The target is an Smr domain-containing protein from the fungal order Boletales. Its binding site combines helical surfaces with a short loop, and the binder is a 77-residue minibinder.

Target sequence: MAQCYQQSKEAYERHDRARAKALSDEGKRHALKMETLHADASATIFKENNRERDACEVDLHGLFVKEAIVYSEKAVTGARQRGYSEIRLIVGQGNHSESISRLKPALQEDVQMRGHHIEVDPKNPGVLVVQLGDS

Starting binder: MSEEEIKEIAKRLGFKNLEEFLEEAERLSEETGVDLSEVIAVYASMLEYGISPEYEEPDPEVIRERAIIMLRFLASQ

The site runs along the target helix from His30 to Ile45, across Phe64 and Glu67, and out to Glu98 and Arg102. The binder meets it with helices 3 and 4 and the loop between them. All structures and binding changes here are computational predictions, not laboratory observations.

## Candidate 1: position 61

Problem: What does tyrosine in place of Glu61 do in the binder's helix 4?

Solution: The modelled interface holds about level. Glutamate has no steady partner, while tyrosine rests against the target's His96, but the added contact brings no clear benefit. The starting design remains the running best.

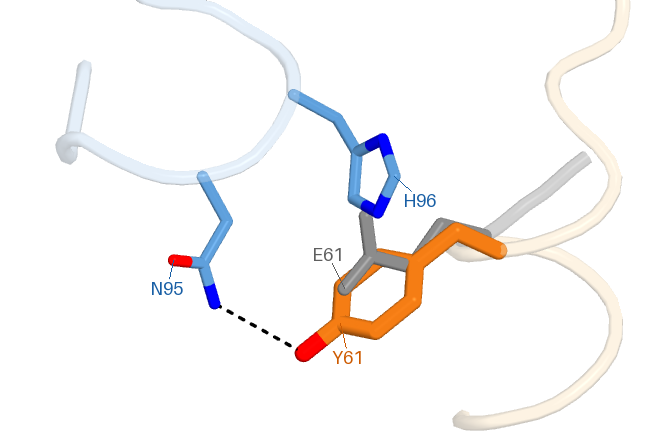
Tyrosine (orange) in place of Glu61 (gray), with the target's Asn95 and His96 (blue). The close-ups each come from a single predicted structure, whose polar contacts are dashed; the description keeps to bonds found in a majority of the models.

## Candidate 2: position 73

Problem: How does leucine in place of Phe73 fare in helix 4?

Solution: The modelled interface improves. Phenylalanine lies against the target's Asp40 and Thr44; leucine keeps Asp40 and trades Thr44 for Ala41. A smaller hydrophobic side chain may fit this helix face more comfortably. This becomes the running best.

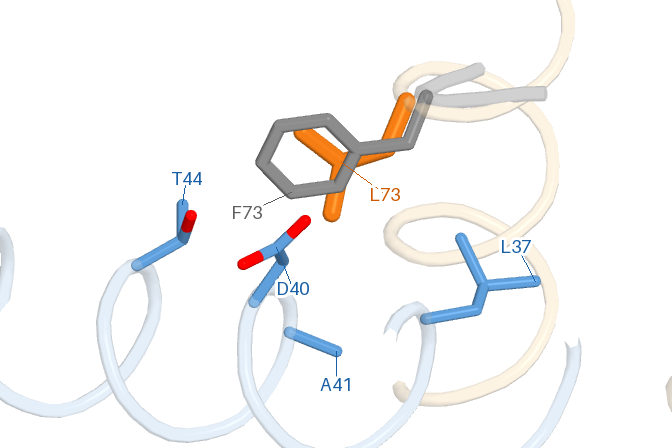
Leucine in place of Phe73, with the target's Leu37, Asp40, Ala41 and Thr44.

## Candidate 3: positions 52, 66 and 73

Problem: What about tyrosine in place of Ser52 in the loop, with lysine in place of Arg66 and tyrosine in place of Leu73 in helix 4?

Solution: The modelled interface deteriorates sharply. Lysine preserves arginine's salt bridge to the target's Glu67 but loses its hydrogen bond to the His38 backbone. Tyr52 finds no steady partner, and Tyr73 restores a bulky ring, hydrogen bonding to the target's Thr44. Any of the three swaps could contribute.

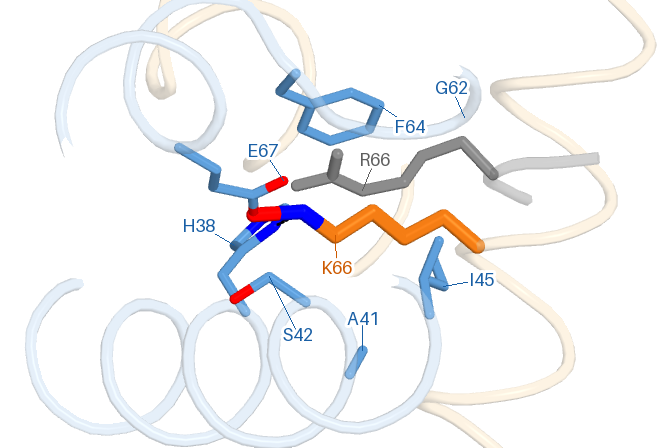
Lysine in place of Arg66, with target residues including His38, Phe64 and Glu67.

## Candidate 4: position 74

Problem: What follows from valine in place of Leu74 in helix 4?

Solution: The modelled interface is essentially unchanged. Leucine only grazes the target's Lys33 and Leu37. Valine, also hydrophobic, settles against Leu37 without a clear advantage, so leucine stays.

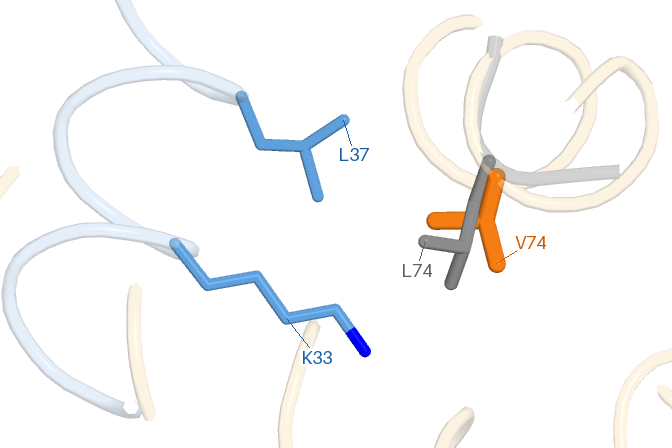
Valine in place of Leu74, with the target's Lys33 and Leu37.

## Candidate 5: positions 45, 55 and 59

Problem: How does histidine in place of Ser45 in helix 3 combine with lysine in place of Tyr55 and glutamine in place of Asp59 in the loop?

Solution: The modelled interface deteriorates greatly. His45 keeps serine's contacts and Gln59 reaches the target's Glu98, but Lys55 gives up the target's Val65, Ala106 and Glu109. The binder's Arg66 also loses both hydrogen bonds to the target's His38, so some of the damage may be indirect.

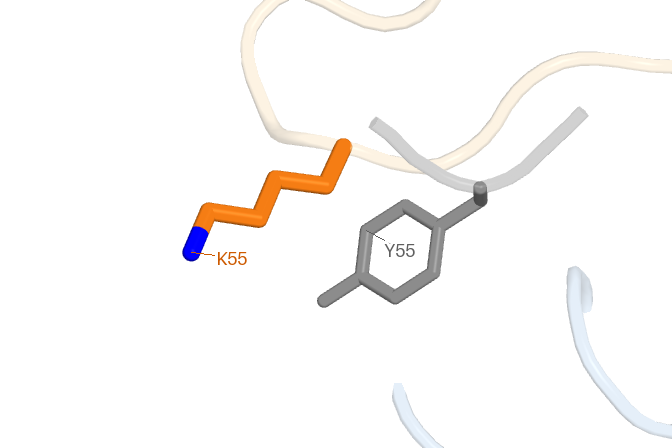
Lysine in place of Tyr55, with the old binder laid onto the new pose and no target residue near enough to draw.

## Candidate 6: positions 50, 66 and 70

Problem: What happens with tryptophan in place of Gly50 in the loop, plus leucine in place of Arg66 and lysine in place of Met70 in helix 4?

Solution: The modelled interface deteriorates severely, and the binder cannot be placed reliably. The swaps remove arginine's polar bonds and put a charge where methionine lay against the target's Leu37 and His38. Both are plausible costs, but the new contacts are unknown.

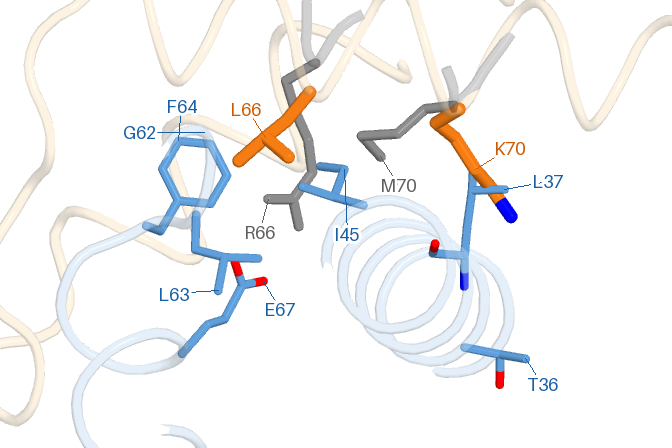
Leucine in place of Arg66 and lysine in place of Met70, laid onto the earlier design's pose near the target's Leu37, Phe64 and Glu67.

## Candidate 7: position 74

Problem: How does isoleucine in place of Leu74 compare?

Solution: The modelled interface deteriorates. Like valine, isoleucine turns a glancing touch on the target's Leu37 into steady packing. The contacts do not explain why it fares worse.

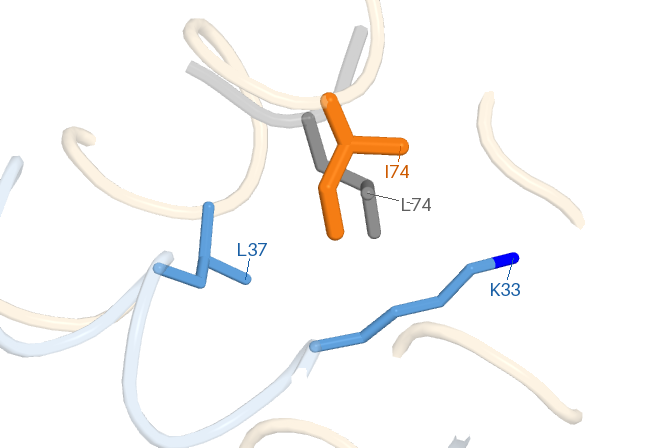
Isoleucine in place of Leu74, with the target's Lys33 and Leu37.

## Candidate 8: positions 41, 57 and 66

Problem: What comes of lysine in place of Ala41 in helix 3, phenylalanine in place of Glu57 in the loop, and glutamine in place of Arg66?

Solution: There is a large deterioration in the modelled interface. Lys41 stays peripheral and Phe57 gains the target's Phe64. Neutral Gln66 touches only the target's Ile45, giving up the bonds to His38 and Glu67, a likely cost that this combination cannot isolate.

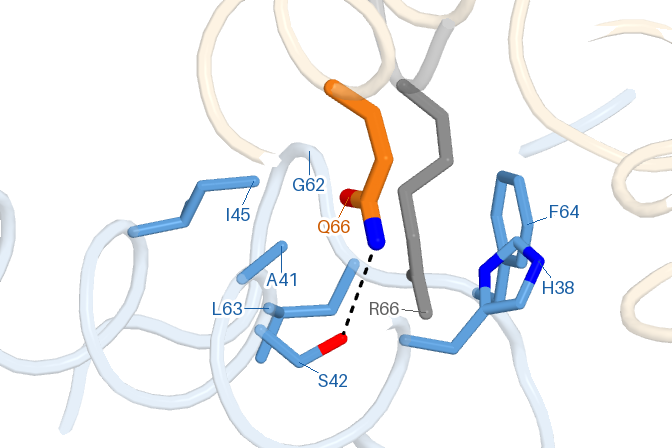
Glutamine in place of Arg66, with target residues including His38, Ile45 and Phe64.

## Candidate 9: position 66

Problem: What does glutamine in place of Arg66 do alone?

Solution: The modelled interface again deteriorates sharply. Glutamine meets the target's Ile45 and Phe64 and hydrogen bonds to the Gly62 backbone, but the His38 bonds and Glu67 salt bridge disappear. Polarity apparently cannot replace arginine's reach and charge.

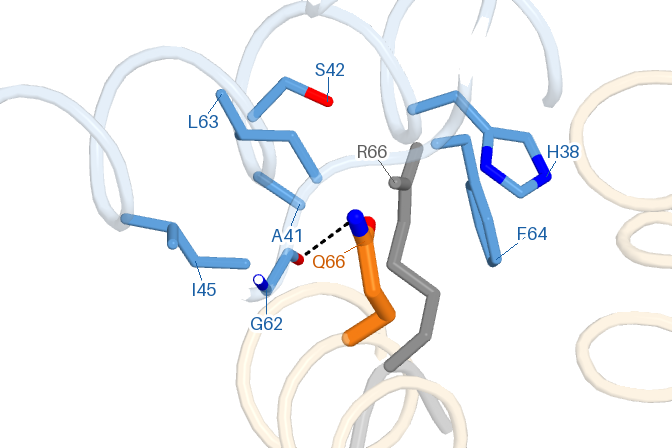
Glutamine in place of Arg66, with target residues including Ile45, Gly62 and Phe64.

## Candidate 10: position 69

Problem: How does helix 4 take glutamate in place of Ile69?

Solution: The modelled interface deteriorates. Glutamate keeps isoleucine's contacts with the target's Ala41 and Ile45 and adds Thr44. However, pressing a charged group against this largely nonpolar patch probably strips away water without supplying an opposite charge.

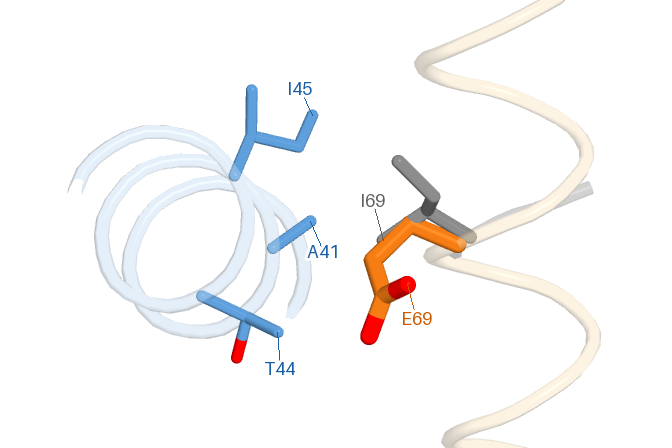
Glutamate in place of Ile69, with the target's Ala41, Thr44 and Ile45.

## Candidate 11: position 74

Problem: What is the effect of glycine in place of Leu74?

Solution: With this swap, the modelled interface deteriorates. Both residues only brush the target's Leu37, but glycine's flexibility may loosen the helix. Farther away, the binder's Tyr55 also loses contacts.

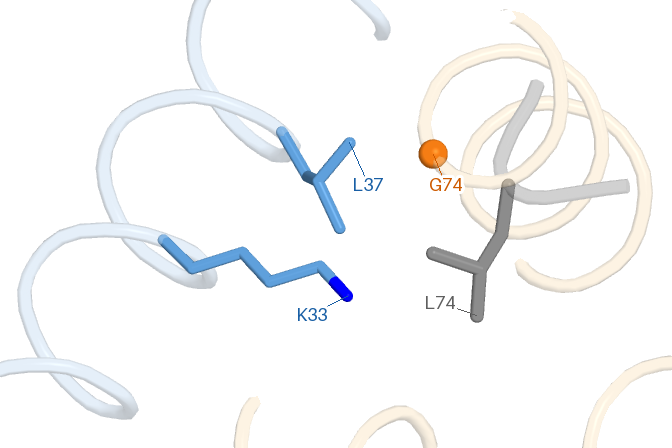
Glycine in place of Leu74, with the target's Lys33 and Leu37.

## Candidate 12: position 66

Problem: How does leucine in place of Arg66 fare by itself?

Solution: The modelled interface deteriorates severely, leaving no trustworthy binding arrangement. Leucine's short, nonpolar side chain cannot reproduce arginine's bonds to the target's His38 and Glu67. This swap alone could account for candidate 6.

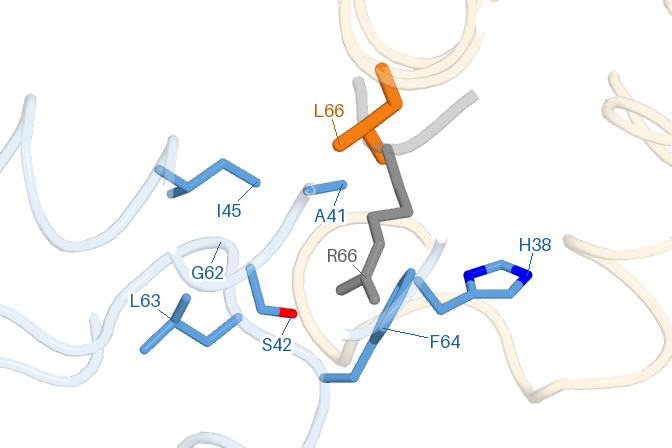
Leucine in place of Arg66, with target residues including His38, Ala41 and Phe64.

## Candidate 13: positions 41, 45 and 66

Problem: What if the binder has glutamate in place of Ala41, tryptophan in place of Ser45 and methionine in place of Arg66?

Solution: The modelled interface deteriorates, and the binder shifts. Glu41 gains a hydrogen bond to the target's His30, while Trp45 and Met66 make broader contact with that same helix. Both lose hydrogen bonding to the target's His38, and the Glu67 salt bridge goes too. Extra packing seems insufficient compensation.

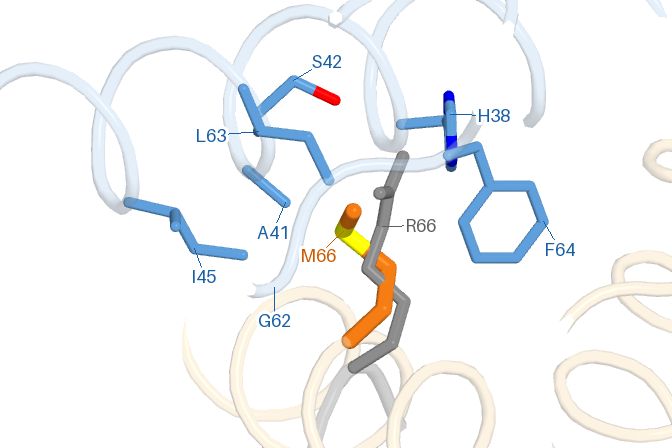
Methionine in place of Arg66, with target residues including His38, Ser42, Ile45 and Phe64.

## Candidate 14: positions 50, 52 and 59

Problem: How does the loop respond to tryptophan in place of Gly50, methionine in place of Ser52 and alanine in place of Asp59?

Solution: The modelled interface stays about even. Light touches become packing against the target's Phe64, Val65 and Arg102, respectively, yet bring no clear gain. The swaps are not kept.

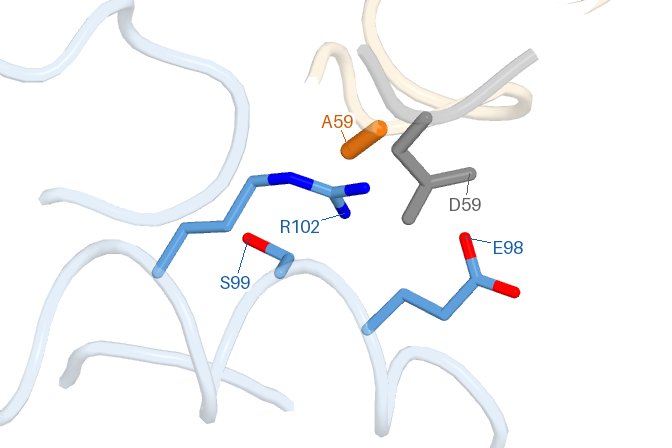
Alanine in place of Asp59, with the target's Glu98, Ser99 and Arg102.

## Candidate 15: positions 52, 59 and 66

Problem: What results from glycine in place of Ser52, leucine in place of Asp59 and lysine in place of Arg66?

Solution: The modelled interface deteriorates. Neither loop position engages much, before or after. Lysine again keeps the salt bridge to the target's Glu67 but misses the His38 backbone. Charge alone may not suffice, although lysine is never tested separately.

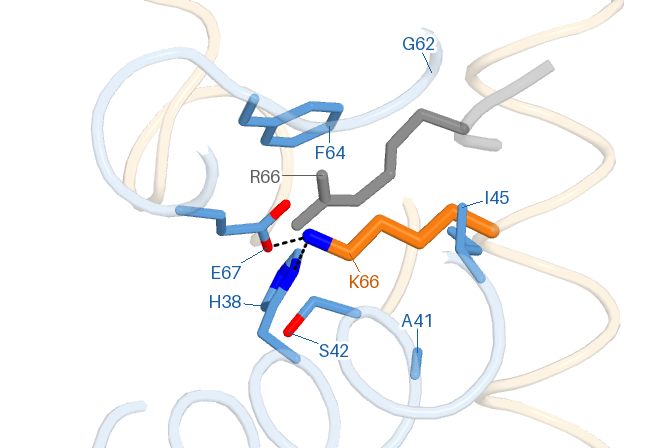
Lysine in place of Arg66, with target residues including His38, Ile45 and Glu67.

## Candidate 16: position 55

Problem: What does isoleucine in place of Tyr55 do in the loop?

Solution: The modelled interface comes out much the same. Tyrosine's contacts with the target's Val65, Ala106 and Glu109 vanish, while the binder's Tyr49 gains contacts with the target's Phe64 and Glu67, perhaps compensating. Tyr55 stays, though it appears dispensable.

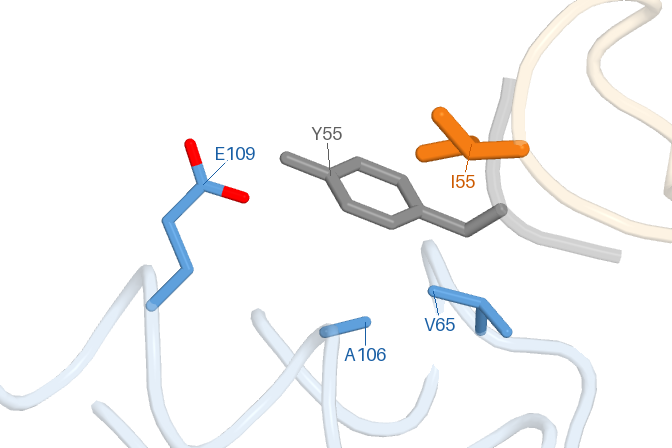
Isoleucine in place of Tyr55, with the target's Val65, Ala106 and Glu109.

## Candidate 17: positions 9, 46 and 59

Problem: What about valine in place of Ile9 in helix 1, phenylalanine in place of Met46 in helix 3, and serine in place of Asp59?

Solution: The modelled interface improves, making this the running best. Position 9 has no steady target contact either way. Where methionine meets only the target's Phe64, Phe46 also reaches His38, plausibly a good match between rings. Ser59 sheds a negative charge and hydrogen bonds to the target's acidic Glu98. The gain comes despite Arg66 losing a hydrogen bond to the target's His38, and no single swap can claim it.

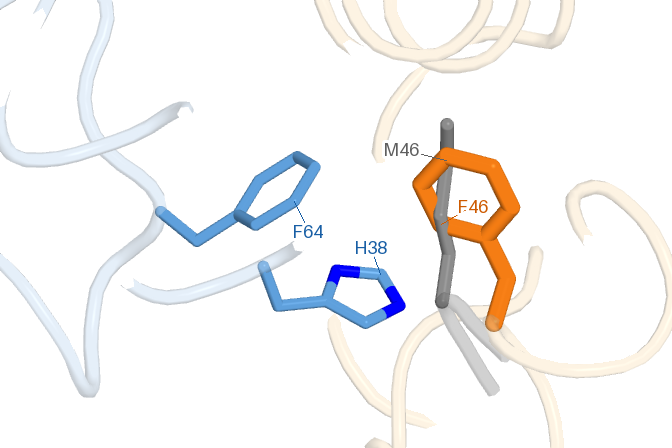
Phenylalanine in place of Met46, with the target's His38 and Phe64.

## Candidate 18: positions 46, 57 and 73

Problem: How do tyrosine in place of Phe46, aspartate in place of Glu57 and glutamate in place of Leu73 work together?

Solution: The modelled interface deteriorates greatly. Tyr46 keeps the ring contacts and Asp57 remains marginal. Glu73 abandons leucine's packing against the target's Leu37, Asp40 and Ala41 and puts a negative charge beside Asp40. Repulsion is a likely cause, though it is not isolated.

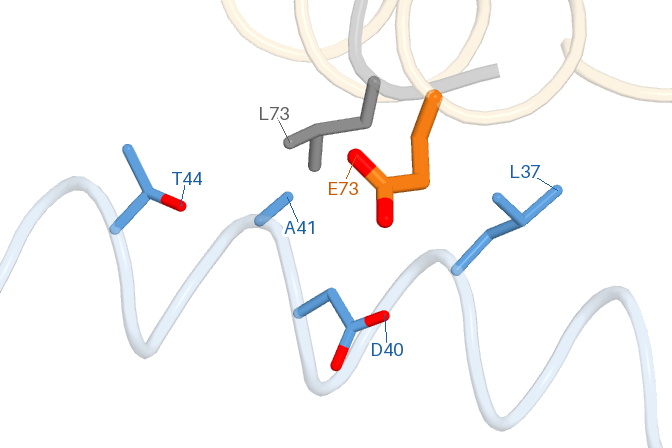
Glutamate in place of Leu73, with the target's Leu37, Asp40, Ala41 and Thr44.

## What this target wants

The overall best is candidate 17, carrying Val9, Phe46, Ser59 and the earlier Leu73. Its modelled interface is confidently predicted and greatly improved over the start.

Final binder: MSEEEIKEVAKRLGFKNLEEFLEEAERLSEETGVDLSEVIAVYASFLEYGISPEYEEPSPEVIRERAIIMLRLLASQ

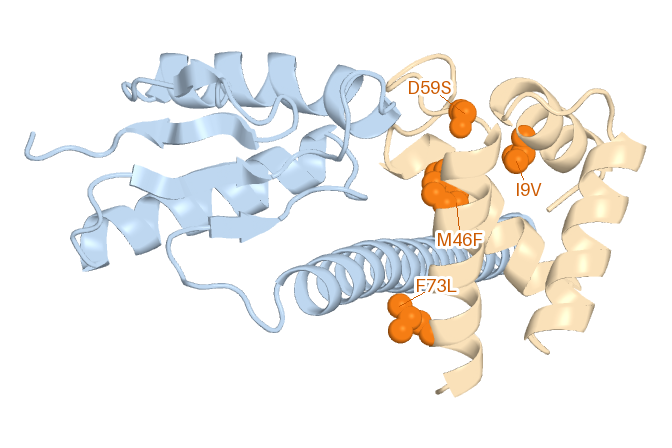
The final complex, with the target pale blue, the binder pale orange and side chains that differ from the start as orange spheres.

Above all, the predictions favor arginine at binder position 66: every candidate replacing it fares worse. In the final complex it lies against the target's Ile45 and Phe64, hydrogen bonds to the Gly62 backbone and pairs with Glu67. Beside it, they favor a hydrophobic stripe of Ile69, Met70 and Leu73 over the target's Leu37, Ala41 and Ile45, with leucine or valine at binder position 74.

Aromatic Phe46 and small, polar Ser59 are favored as part of a group of swaps. The binder's Tyr49 also spans the target's His38, Phe64, Lys66 and Glu67, and the binder's Glu38 pairs with the target's Lys33, though neither position is tested. Extra packing from the loop brings no clear gain.

The predictions argue against replacing Arg66, putting isoleucine or glycine at binder position 74, or introducing a negative charge at 69 and, probably, 73.